Scientist: The target is a VRR-NUC domain-containing protein from Listeria: MKENDIENYLIREVKKRKGVCLKWVSPGNSGVPDRIVMNQKADFFIELKKPGEEPSPLQKFWIRKLTDLNKLVFVIDSKEGVDVFIRDVFSR

The starting nanobody, numbered sequentially along its chain, is: QVQLQESGGGLVQPGGSLRLSCAASGYVFRAPSINWVRQAPGEGREWVSGIRLISGATYYADSVKGRFTIARDNVKNTLYLLMDSLKSDDTAVYYCARSNSASPPRGWYDYWGQGTQVTVSS

Modelled complex:
């Protein structure tokens, strides 16, 4: 399963629930999470990986930094991971 | 500045019970999940149980289902593992660990406690 397949599934599942799933690009800040998902409750940062792949050291830095700033950050490496994320943040 | 500290381990007879605690400081509970992971001597790490911090959903490895219960106290910032019907196979160092992964058994953990020893011996 490719990372792009997981990303497309995430986009679709978020759209179904009237959320937004936007690509995040920060020039000059390599390694920020790939996407921001938004709903009426909160914003969620998403790092997408191929199955079993860990974030790079720079990606881990940003995940840790954002989490320590009280932001919600998810690392997702499968369709199952997308389903868990959706259940976490869209189940109500 | 995240710190995790486990306690409650010890020596227990087969069939006995223990309650492990994991005290947390900092923004530990802003991650998607907190987990118990164990390691027996000479073995790899084995995920035991996890709790999804937003939803509260709990998950268990097949080897501990029905015997272990994960719980959390949001006021005290403490995670618990209630272990019943302990077997010699449960002997290990037990760690609590934070993960941003949606799939913790397969994911990575960015903060670990120091571990607490559980020994099940007749």
């Amino acid at each position: 399963m490719k990372e792009n397949d997981i990303e497309n599934y995430l986009i679709r599942e978020v759209k179904k629930r009237k959320g937004v799933c936007l690509k995040w690009v920060s020039p000059g800040n390599s390694g920020v999470p790939d996407r921001i998902v938004m709903n009426q409750k909160a914003d969620f940062f998403i790092e997408l990986k191929k199955p079993g792949e860990e974030p790079s050291p720079l990606q881990k830095f940003w995940i840790r930094k954002l989490t320590d700033l009280n932001k919600l950050v998810f690392v997702i490496d499968s369709k199952e991971g997308v389903d868990v994320f959706i259940r976490d943040v869209f189940s109500r | 500045q995240v710190q995790l500290q486990e306690s409650g381990g010890g020596l227990v007879q087969p069939g006995g019970s223990l309650r492990l605690s994991c005290a947390a400081s900092g923004y530990v509970f802003r991650a998607p999940s907190i987990n118990w992971v164990r390691q027996a001597p000479g073995e790899g790490r084995e995920w035991v149980s996890g709790i999804r911090l937003i939803s509260g959903a709990t998950y268990y490895a097949d080897s501990v289902k029905g015997r272990f219960t994960i719980a959390r106290d949001n006021v005290k910032n403490t995670l618990y593992l209630l272990m019943d019907s302990l077997k010699s196979d449960d002997t290990a160092v037990y760690y609590c660990a934070r993960s941003n992964s949606a799939s913790p058994p397969r994911g990575w953990y960015d903060y670990w406690g120091q571990g607490t020893q559980v020994t099940v011996s007749s």

Colleague: Every structure here is predicted, and every binding outcome is inferred from those models, not measured.

Scientist: What does Ser55Arg/Ser101Ile/Ala102Leu/Trp108Val do to the binder?

Colleague: Ser55 in CDR2 hydrogen-bonds to target Asp88. In CDR3, Ser101 grazes target Val75, Ala102 meets target Val75, Gly81 and Val84, and Trp108 covers target Glu54, Pro55, Lys60 and Ile63. The mutant is predicted to weaken binding greatly. No reliable complex emerges, and no single swap can be blamed.

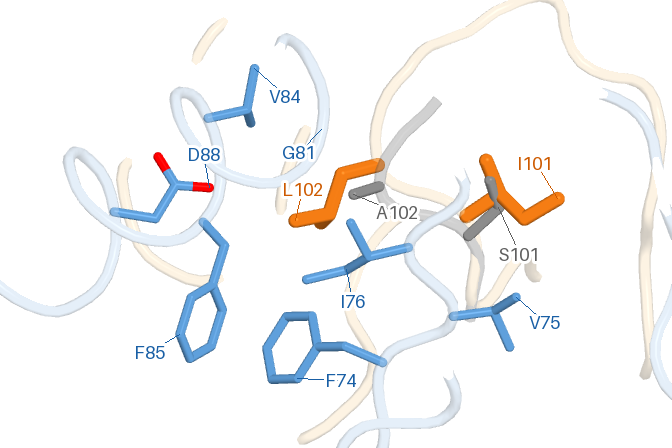
Ala102Leu and Ser101Ile are shown near target Val75 and Val84, with old side chains gray, new ones orange and target residues blue. Each close-up shows one of several predicted models, with close polar atoms joined by dashes; some don't hold up in repeat predictions, and the text doesn't count them.

Scientist: And Tyr27Phe/Arg30Tyr/Pro32Arg/Asn100Arg?

Colleague: In CDR1, Tyr27, Arg30 and Pro32 touch target Asp68, Asn70 and Phe74, respectively. CDR3's Asn100 rests against target Ile63 and hydrogen-bonds to Thr67 and the backbones of Val73 and Val75. Predicted affinity decreases sharply, and the docking becomes uncertain. Arginines may be poorly suited to these largely nonpolar spots.

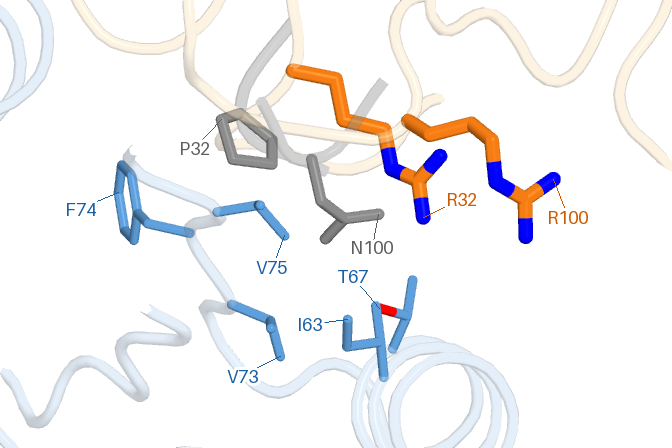
Asn100Arg and Pro32Arg appear with target Ile63, Thr67 and Phe74.

Scientist: What about Ala31Gly/Arg52Phe?

Colleague: CDR1's Ala31 brushes target Thr67, while CDR2's Arg52 lies against target Val84 and forms a salt bridge with Asp88. This pair is expected to help and becomes the incumbent. Gly31 keeps the light touch, Phe52 contacts both of the arginine's partners, and binder Arg98 gains contact with target Thr67. Aromatic packing may compensate for the lost bridge, though neither swap is isolated.

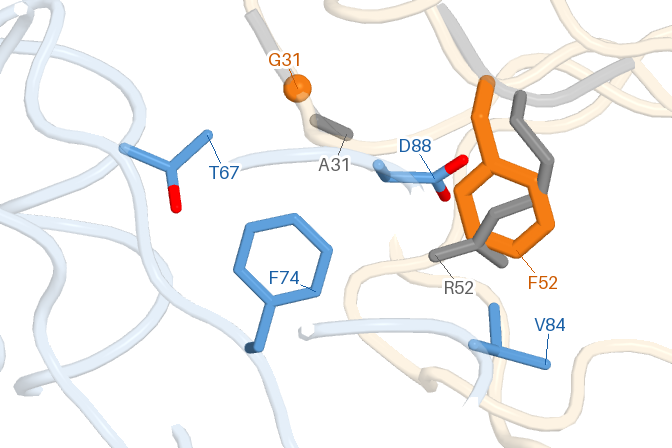
Arg52Phe and Ala31Gly are drawn with target Thr67, Val84 and Asp88.

Scientist: How does Tyr27Lys/Tyr59Asp/Arg98Gln/Arg106Lys fare?

Colleague: Tyr27 starts out beside target Asp68, and CDR2's Tyr59 hydrogen-bonds to target Arg87. In CDR3, Arg98 and Arg106 form salt bridges with target Asp68 and Asp77. The combination is computed to be unfavorable. None of the replacements holds a steady contact, so lost polar pairings are a plausible cause.

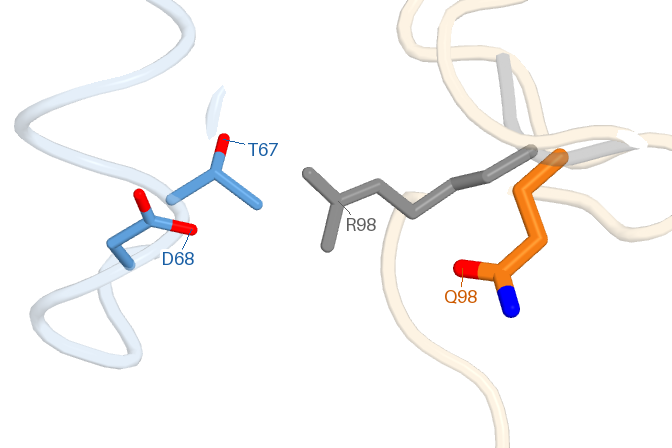
Arg98Gln is shown beside target Thr67 and Asp68.

Scientist: What happens with Ser101Thr alone?

Colleague: Ser101 only skims target Val75. The swap is predicted to weaken binding substantially. Threonine skims the same residue, but binder Arg98 loses its bridge to target Asp68, and binder Asn100 its hydrogen bond to target Thr67. The branched side chain may shift this version of the loop.

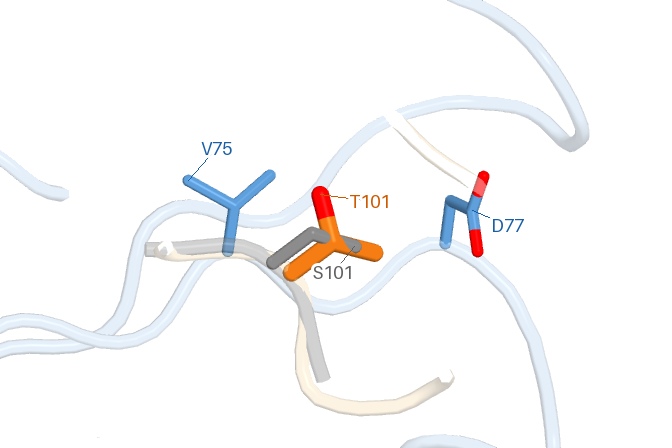
Ser101Thr appears with target Val75 and Asp77.

Scientist: And Asn100Phe/Trp108Tyr?

Colleague: Asn100 hydrogen-bonds to target Thr67, Val73 and Val75, while Trp108 spans target Pro55, Lys60, Ile63 and Val75. Predicted affinity decreases. Phe100 lies across target Ile63, Thr67, Val73 and Val75, but Tyr108 retains only target Pro55 and Lys60, and binder Arg98 lets go of target Thr67 and Asp68. Those losses may outweigh the new packing.

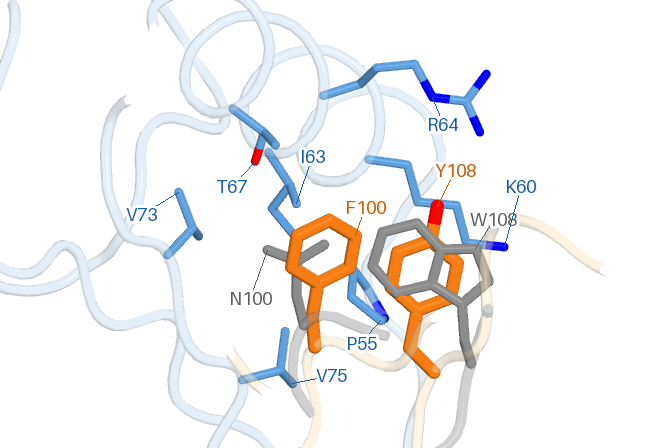
Asn100Phe and Trp108Tyr are shown with target Pro55, Lys60, Ile63 and Thr67.

Scientist: What of Ser55Asn/Asn100Gly/Asp110Ser/Tyr111Phe?

Colleague: Ser55 and Asn100 make the hydrogen bonds already described. In CDR3, Asp110 grazes target Arg64, and Tyr111 hydrogen-bonds to target Arg64 and Asp68. This is expected to hurt badly, leaving no dependable binding geometry. Removing polar groups while loosening the loop with glycine could be responsible.

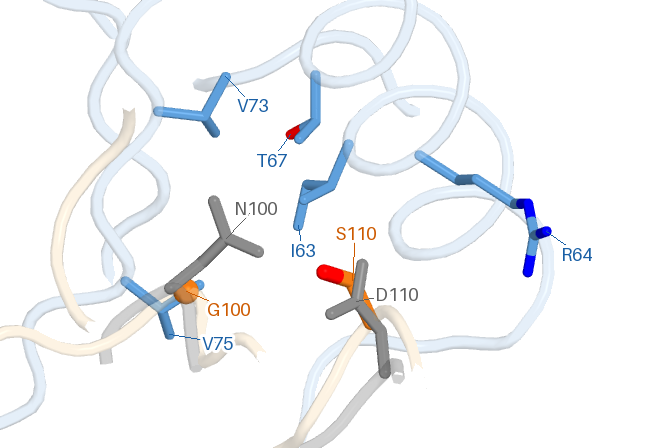
Asn100Gly and Asp110Ser appear near target Arg64, Thr67 and Val75.

Scientist: How about Arg30Gly/Phe52Val/Tyr59Phe/Tyr111Gln?

Colleague: Arg30 touches target Asn70, Phe52 meets target Val84 and Asp88, and the tyrosines hydrogen-bond to target Arg87, Arg64 and Asp68. The mutant is computed to be highly unfavorable. The binder cannot be placed with confidence, perhaps because all three loops lose side-chain reach together.

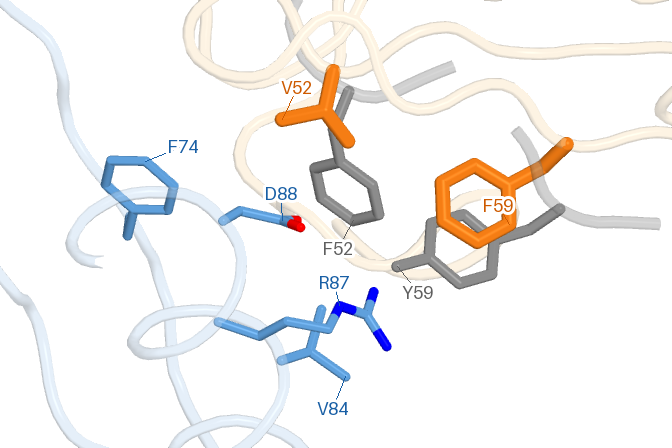
Phe52Val and Tyr59Phe are drawn with target Val84, Arg87 and Asp88.

Scientist: What does Phe52Arg/Arg98Ser/Asn100Phe/Ser101Thr do?

Colleague: Phe52 sits against target Val84 and Asp88, Arg98 engages target Thr67 and Asp68, and Asn100 and Ser101 run alongside target Val75. Predicted affinity increases, making this the incumbent. Arg52 restores the bridge to target Asp88, and Ser98 has no stable partner. Phe100 covers target Ile63, Thr67 and Val75, keeping its backbone hydrogen bond, while Thr101 brushes target Val75 and Asp77. Both appeared in losing mutants, so context seems to matter. The smaller Ser98 might let the loop accommodate them.

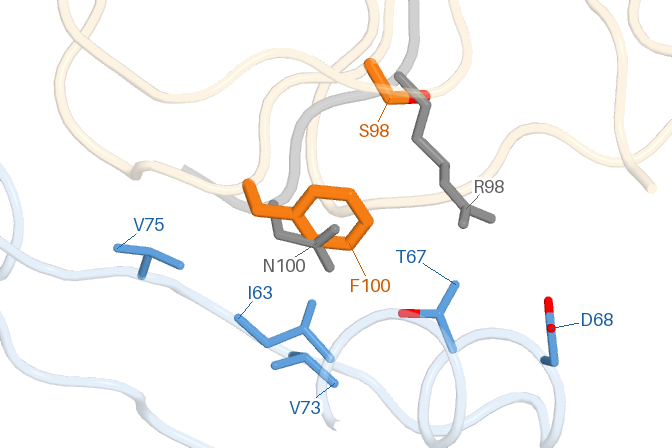
Asn100Phe and Arg98Ser are shown with target Ile63, Thr67, Asp68 and Val75.

Scientist: And Phe100Leu/Thr101Ser?

Colleague: These replace the ring over target Ile63, Thr67 and Val75 and the threonine near target Asp77. The pair is predicted to weaken binding markedly. Leu100 touches target Ile63 and Val73 and keeps the backbone bond, but no longer nestles against target Thr67 or Val75. Leucine may cover this patch less well, though serine could share the blame.

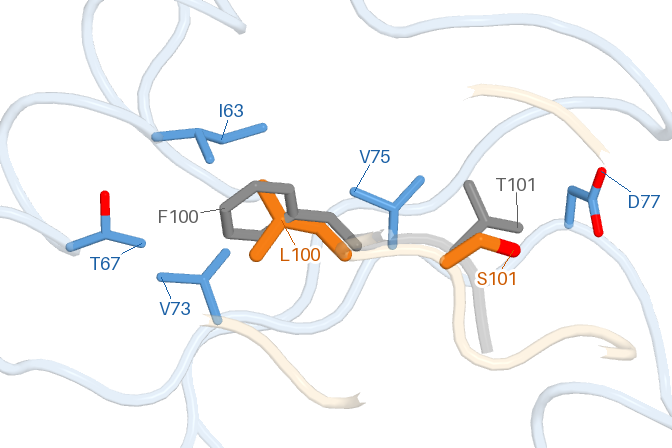
Phe100Leu and Thr101Ser appear with target Ile63, Val73 and Val75.

Scientist: What about Phe100Glu/Thr101Ala/Arg106Asn/Trp108Tyr?

Colleague: Phe100 and Thr101 hold those same contacts, Arg106 engages target Gly52, Asp77 and Ser78, and Trp108 covers the patch around target Pro55. Predicted affinity decreases steeply, with no trustworthy docking. Putting a carboxylate on nonpolar surface and removing a salt bridge are both plausible costs.

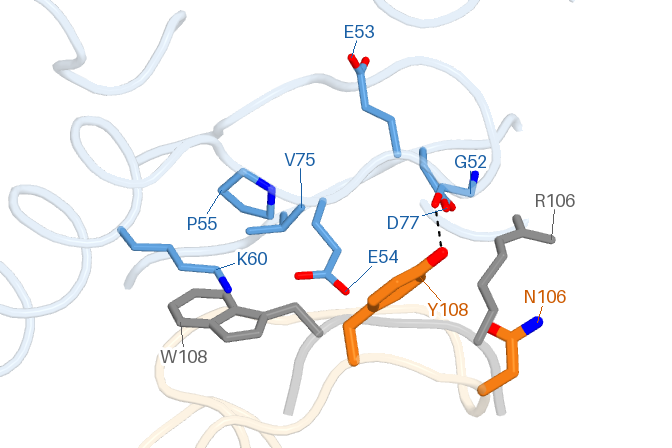
Trp108Tyr and Arg106Asn are drawn near target Pro55, Lys60 and Asp77.

Scientist: How does Thr101Ser fare by itself?

Colleague: Thr101 lightly touches target Val75 and Asp77. The swap is expected to hurt. Serine grazes only target Val75, binder Ala102 loses target Val84, and binder Ser103 loses its hydrogen bond to target Gly81. Since serine was preferred earlier, threonine probably acts through loop shape, in a way that depends on its neighbors.

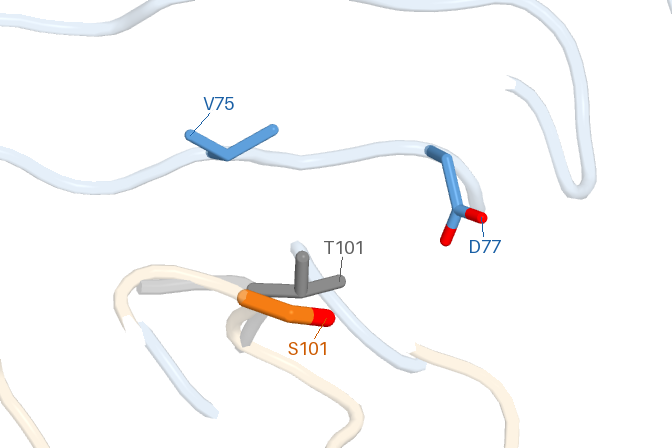
Thr101Ser is shown beside target Val75 and Asp77.

Scientist: And Phe100Asn/Trp108Tyr?

Colleague: Phe100 covers target Ile63, Thr67 and Val75, and Trp108 covers target Glu54, Pro55, Lys60 and Ile63. Together the swaps are computed to be unfavorable. Asn100 recovers its hydrogen bonds to target Thr67 and Val73, while Tyr108 keeps only target Glu54 and Lys60. The regained bonds apparently fail to repay the lost nonpolar contact.

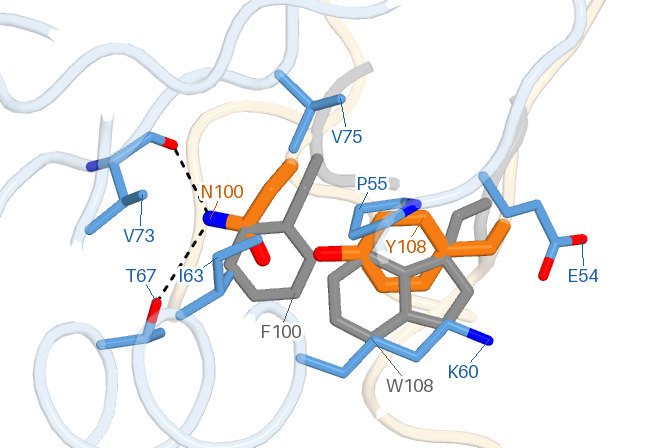
Phe100Asn and Trp108Tyr appear with target Glu54, Lys60, Ile63 and Thr67.

Scientist: What comes of Ile54Asn/Ala102Leu?

Colleague: CDR2's Ile54 skims target Leu72, Phe74, Asp88 and Val89, and Ala102 fits against target Gly81 and Val84. This mutant is predicted to weaken binding. Asn54 just reaches target Phe74. Leu102 adds target Phe74, Ile76 and Phe85, but binder Arg30, Ser103 and Arg106 lose hydrogen bonds. The extra bulk may displace the loops, although the asparagine could also contribute.

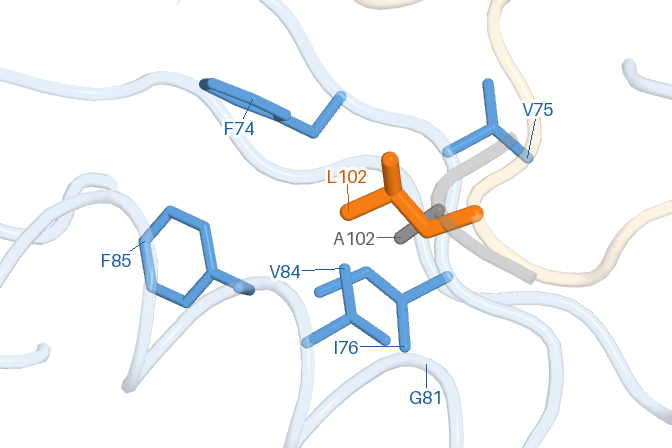
Ala102Leu is drawn among target Phe74, Ile76, Gly81, Val84 and Phe85.

Scientist: How about Pro104Arg/Trp108Asn?

Colleague: CDR3's Pro104 has no lasting contact, whereas Trp108 spans target Glu54, Pro55, Lys60 and Ile63. These swaps are expected to hurt severely. Arg104 finds no partner, and Asn108 holds only target Glu54, with a hydrogen bond. Losing the aromatic surface is the likelier cause.

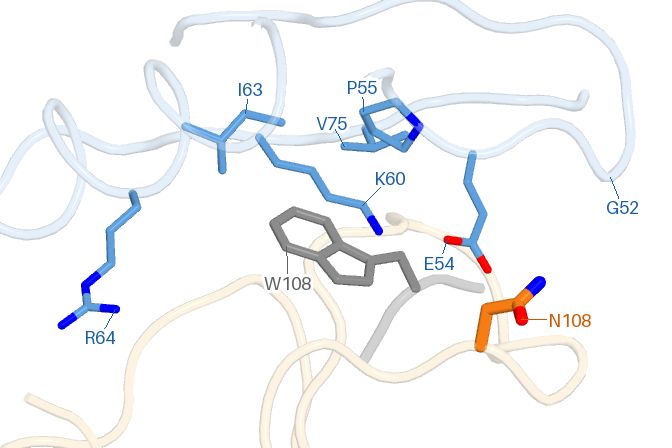
Trp108Asn is shown with target Glu54, Pro55, Lys60 and Ile63.

Scientist: And Phe100Tyr/Asp110Ser?

Colleague: Phe100 occupies its patch around target Ile63, and Asp110 now forms a salt bridge with target Arg64. Predicted affinity decreases. Tyr100 preserves the packing and adds a hydrogen bond to target Thr67, but Ser110 scarcely reaches target Arg64, and binder Arg30 loses its bond to target Thr67. The missing bridge may be the main cost.

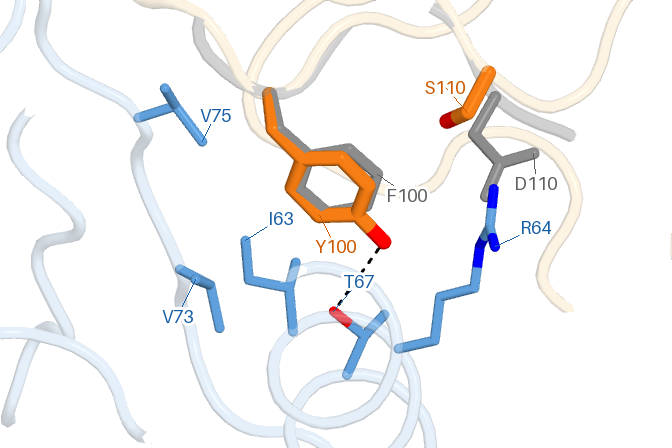
Phe100Tyr and Asp110Ser appear near target Ile63, Arg64 and Thr67.

Scientist: What does Arg52Gly do?

Colleague: Arg52 leans on target Val84 and pairs with the charge of target Asp88. Removing it is computed to be strongly unfavorable. The glycine hardly reaches target Asp88, and new contacts from binder Ile54, Ser55 and Tyr59 apparently cannot compensate. Since phenylalanine was tolerated earlier, bulk may matter here as well as charge.

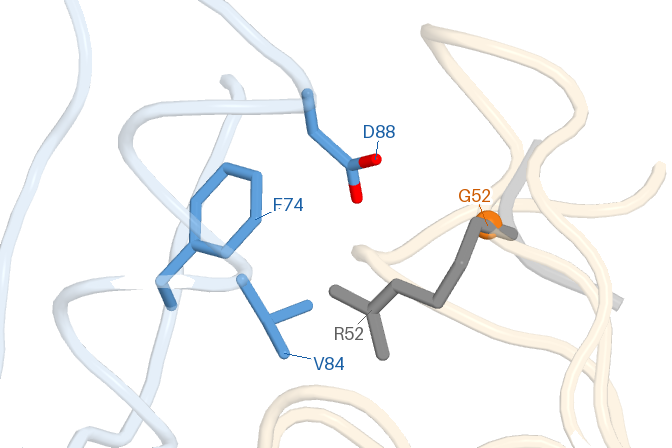
Arg52Gly is drawn with target Phe74, Val84 and Asp88.

Scientist: What about Trp108Tyr alone?

Colleague: Trp108 still rests on target Glu54, Pro55, Lys60 and Ile63. The swap is predicted to strengthen binding and is carried forward. Tyr108 keeps all but target Glu54, and binder Tyr111 gains hydrogen bonds to target Asp68 and the Arg64 backbone, although binder Ala102, Ser103 and Arg106 lose hydrogen bonds. The smaller ring may let CDR3 settle differently. It also retains target Ile63, which it missed in the earlier double swaps.

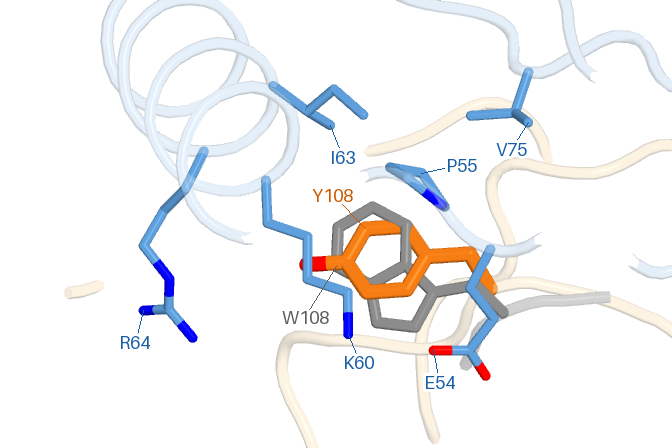
Trp108Tyr is shown with target Glu54, Pro55, Lys60 and Ile63.

Scientist: Which design is best overall?

Colleague: The incumbent, carrying Ala31Gly/Arg98Ser/Asn100Phe/Ser101Thr/Trp108Tyr, has a confidently modelled interface and is predicted to bind far better than the start: QVQLQESGGGLVQPGGSLRLSCAASGYVFRGPSINWVRQAPGEGREWVSGIRLISGATYYADSVKGRFTIARDNVKNTLYLLMDSLKSDDTAVYYCASSFTASPPRGYYDYWGQGTQVTVSS

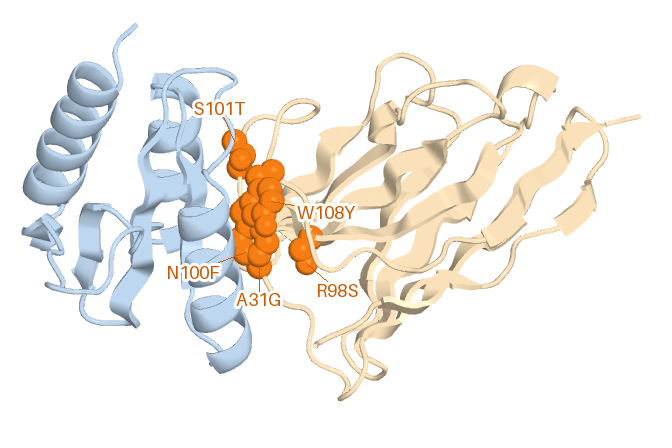
The final complex shows the target in pale blue and the binder in pale orange, with side chains that differ from the start as orange spheres.

Scientist: What does this target want from a binder?

Colleague: The predictions favor aromatic rings in CDR3: Phe100 over target Ile63, Thr67, Val73 and Val75, with its backbone bonded to Val75, and Tyr108 against target Pro55, Lys60 and Ile63. That pair is favored alongside binder Arg52, Ser98 and Thr101, but not in the earlier background, so these positions are best judged together.

Around the rings, the models favor complementary charges, with binder Arg52, Arg106 and Asp110 facing target Asp88, Asp77 and Arg64, supported by hydrogen bonds from binder Arg30, Ser55 and Tyr111. They argue against stripping the side chain from binder position 52. Less certainly, because those swaps came in groups, they disfavor charge at 100, bulk at 102 and a small, nonaromatic residue at 108.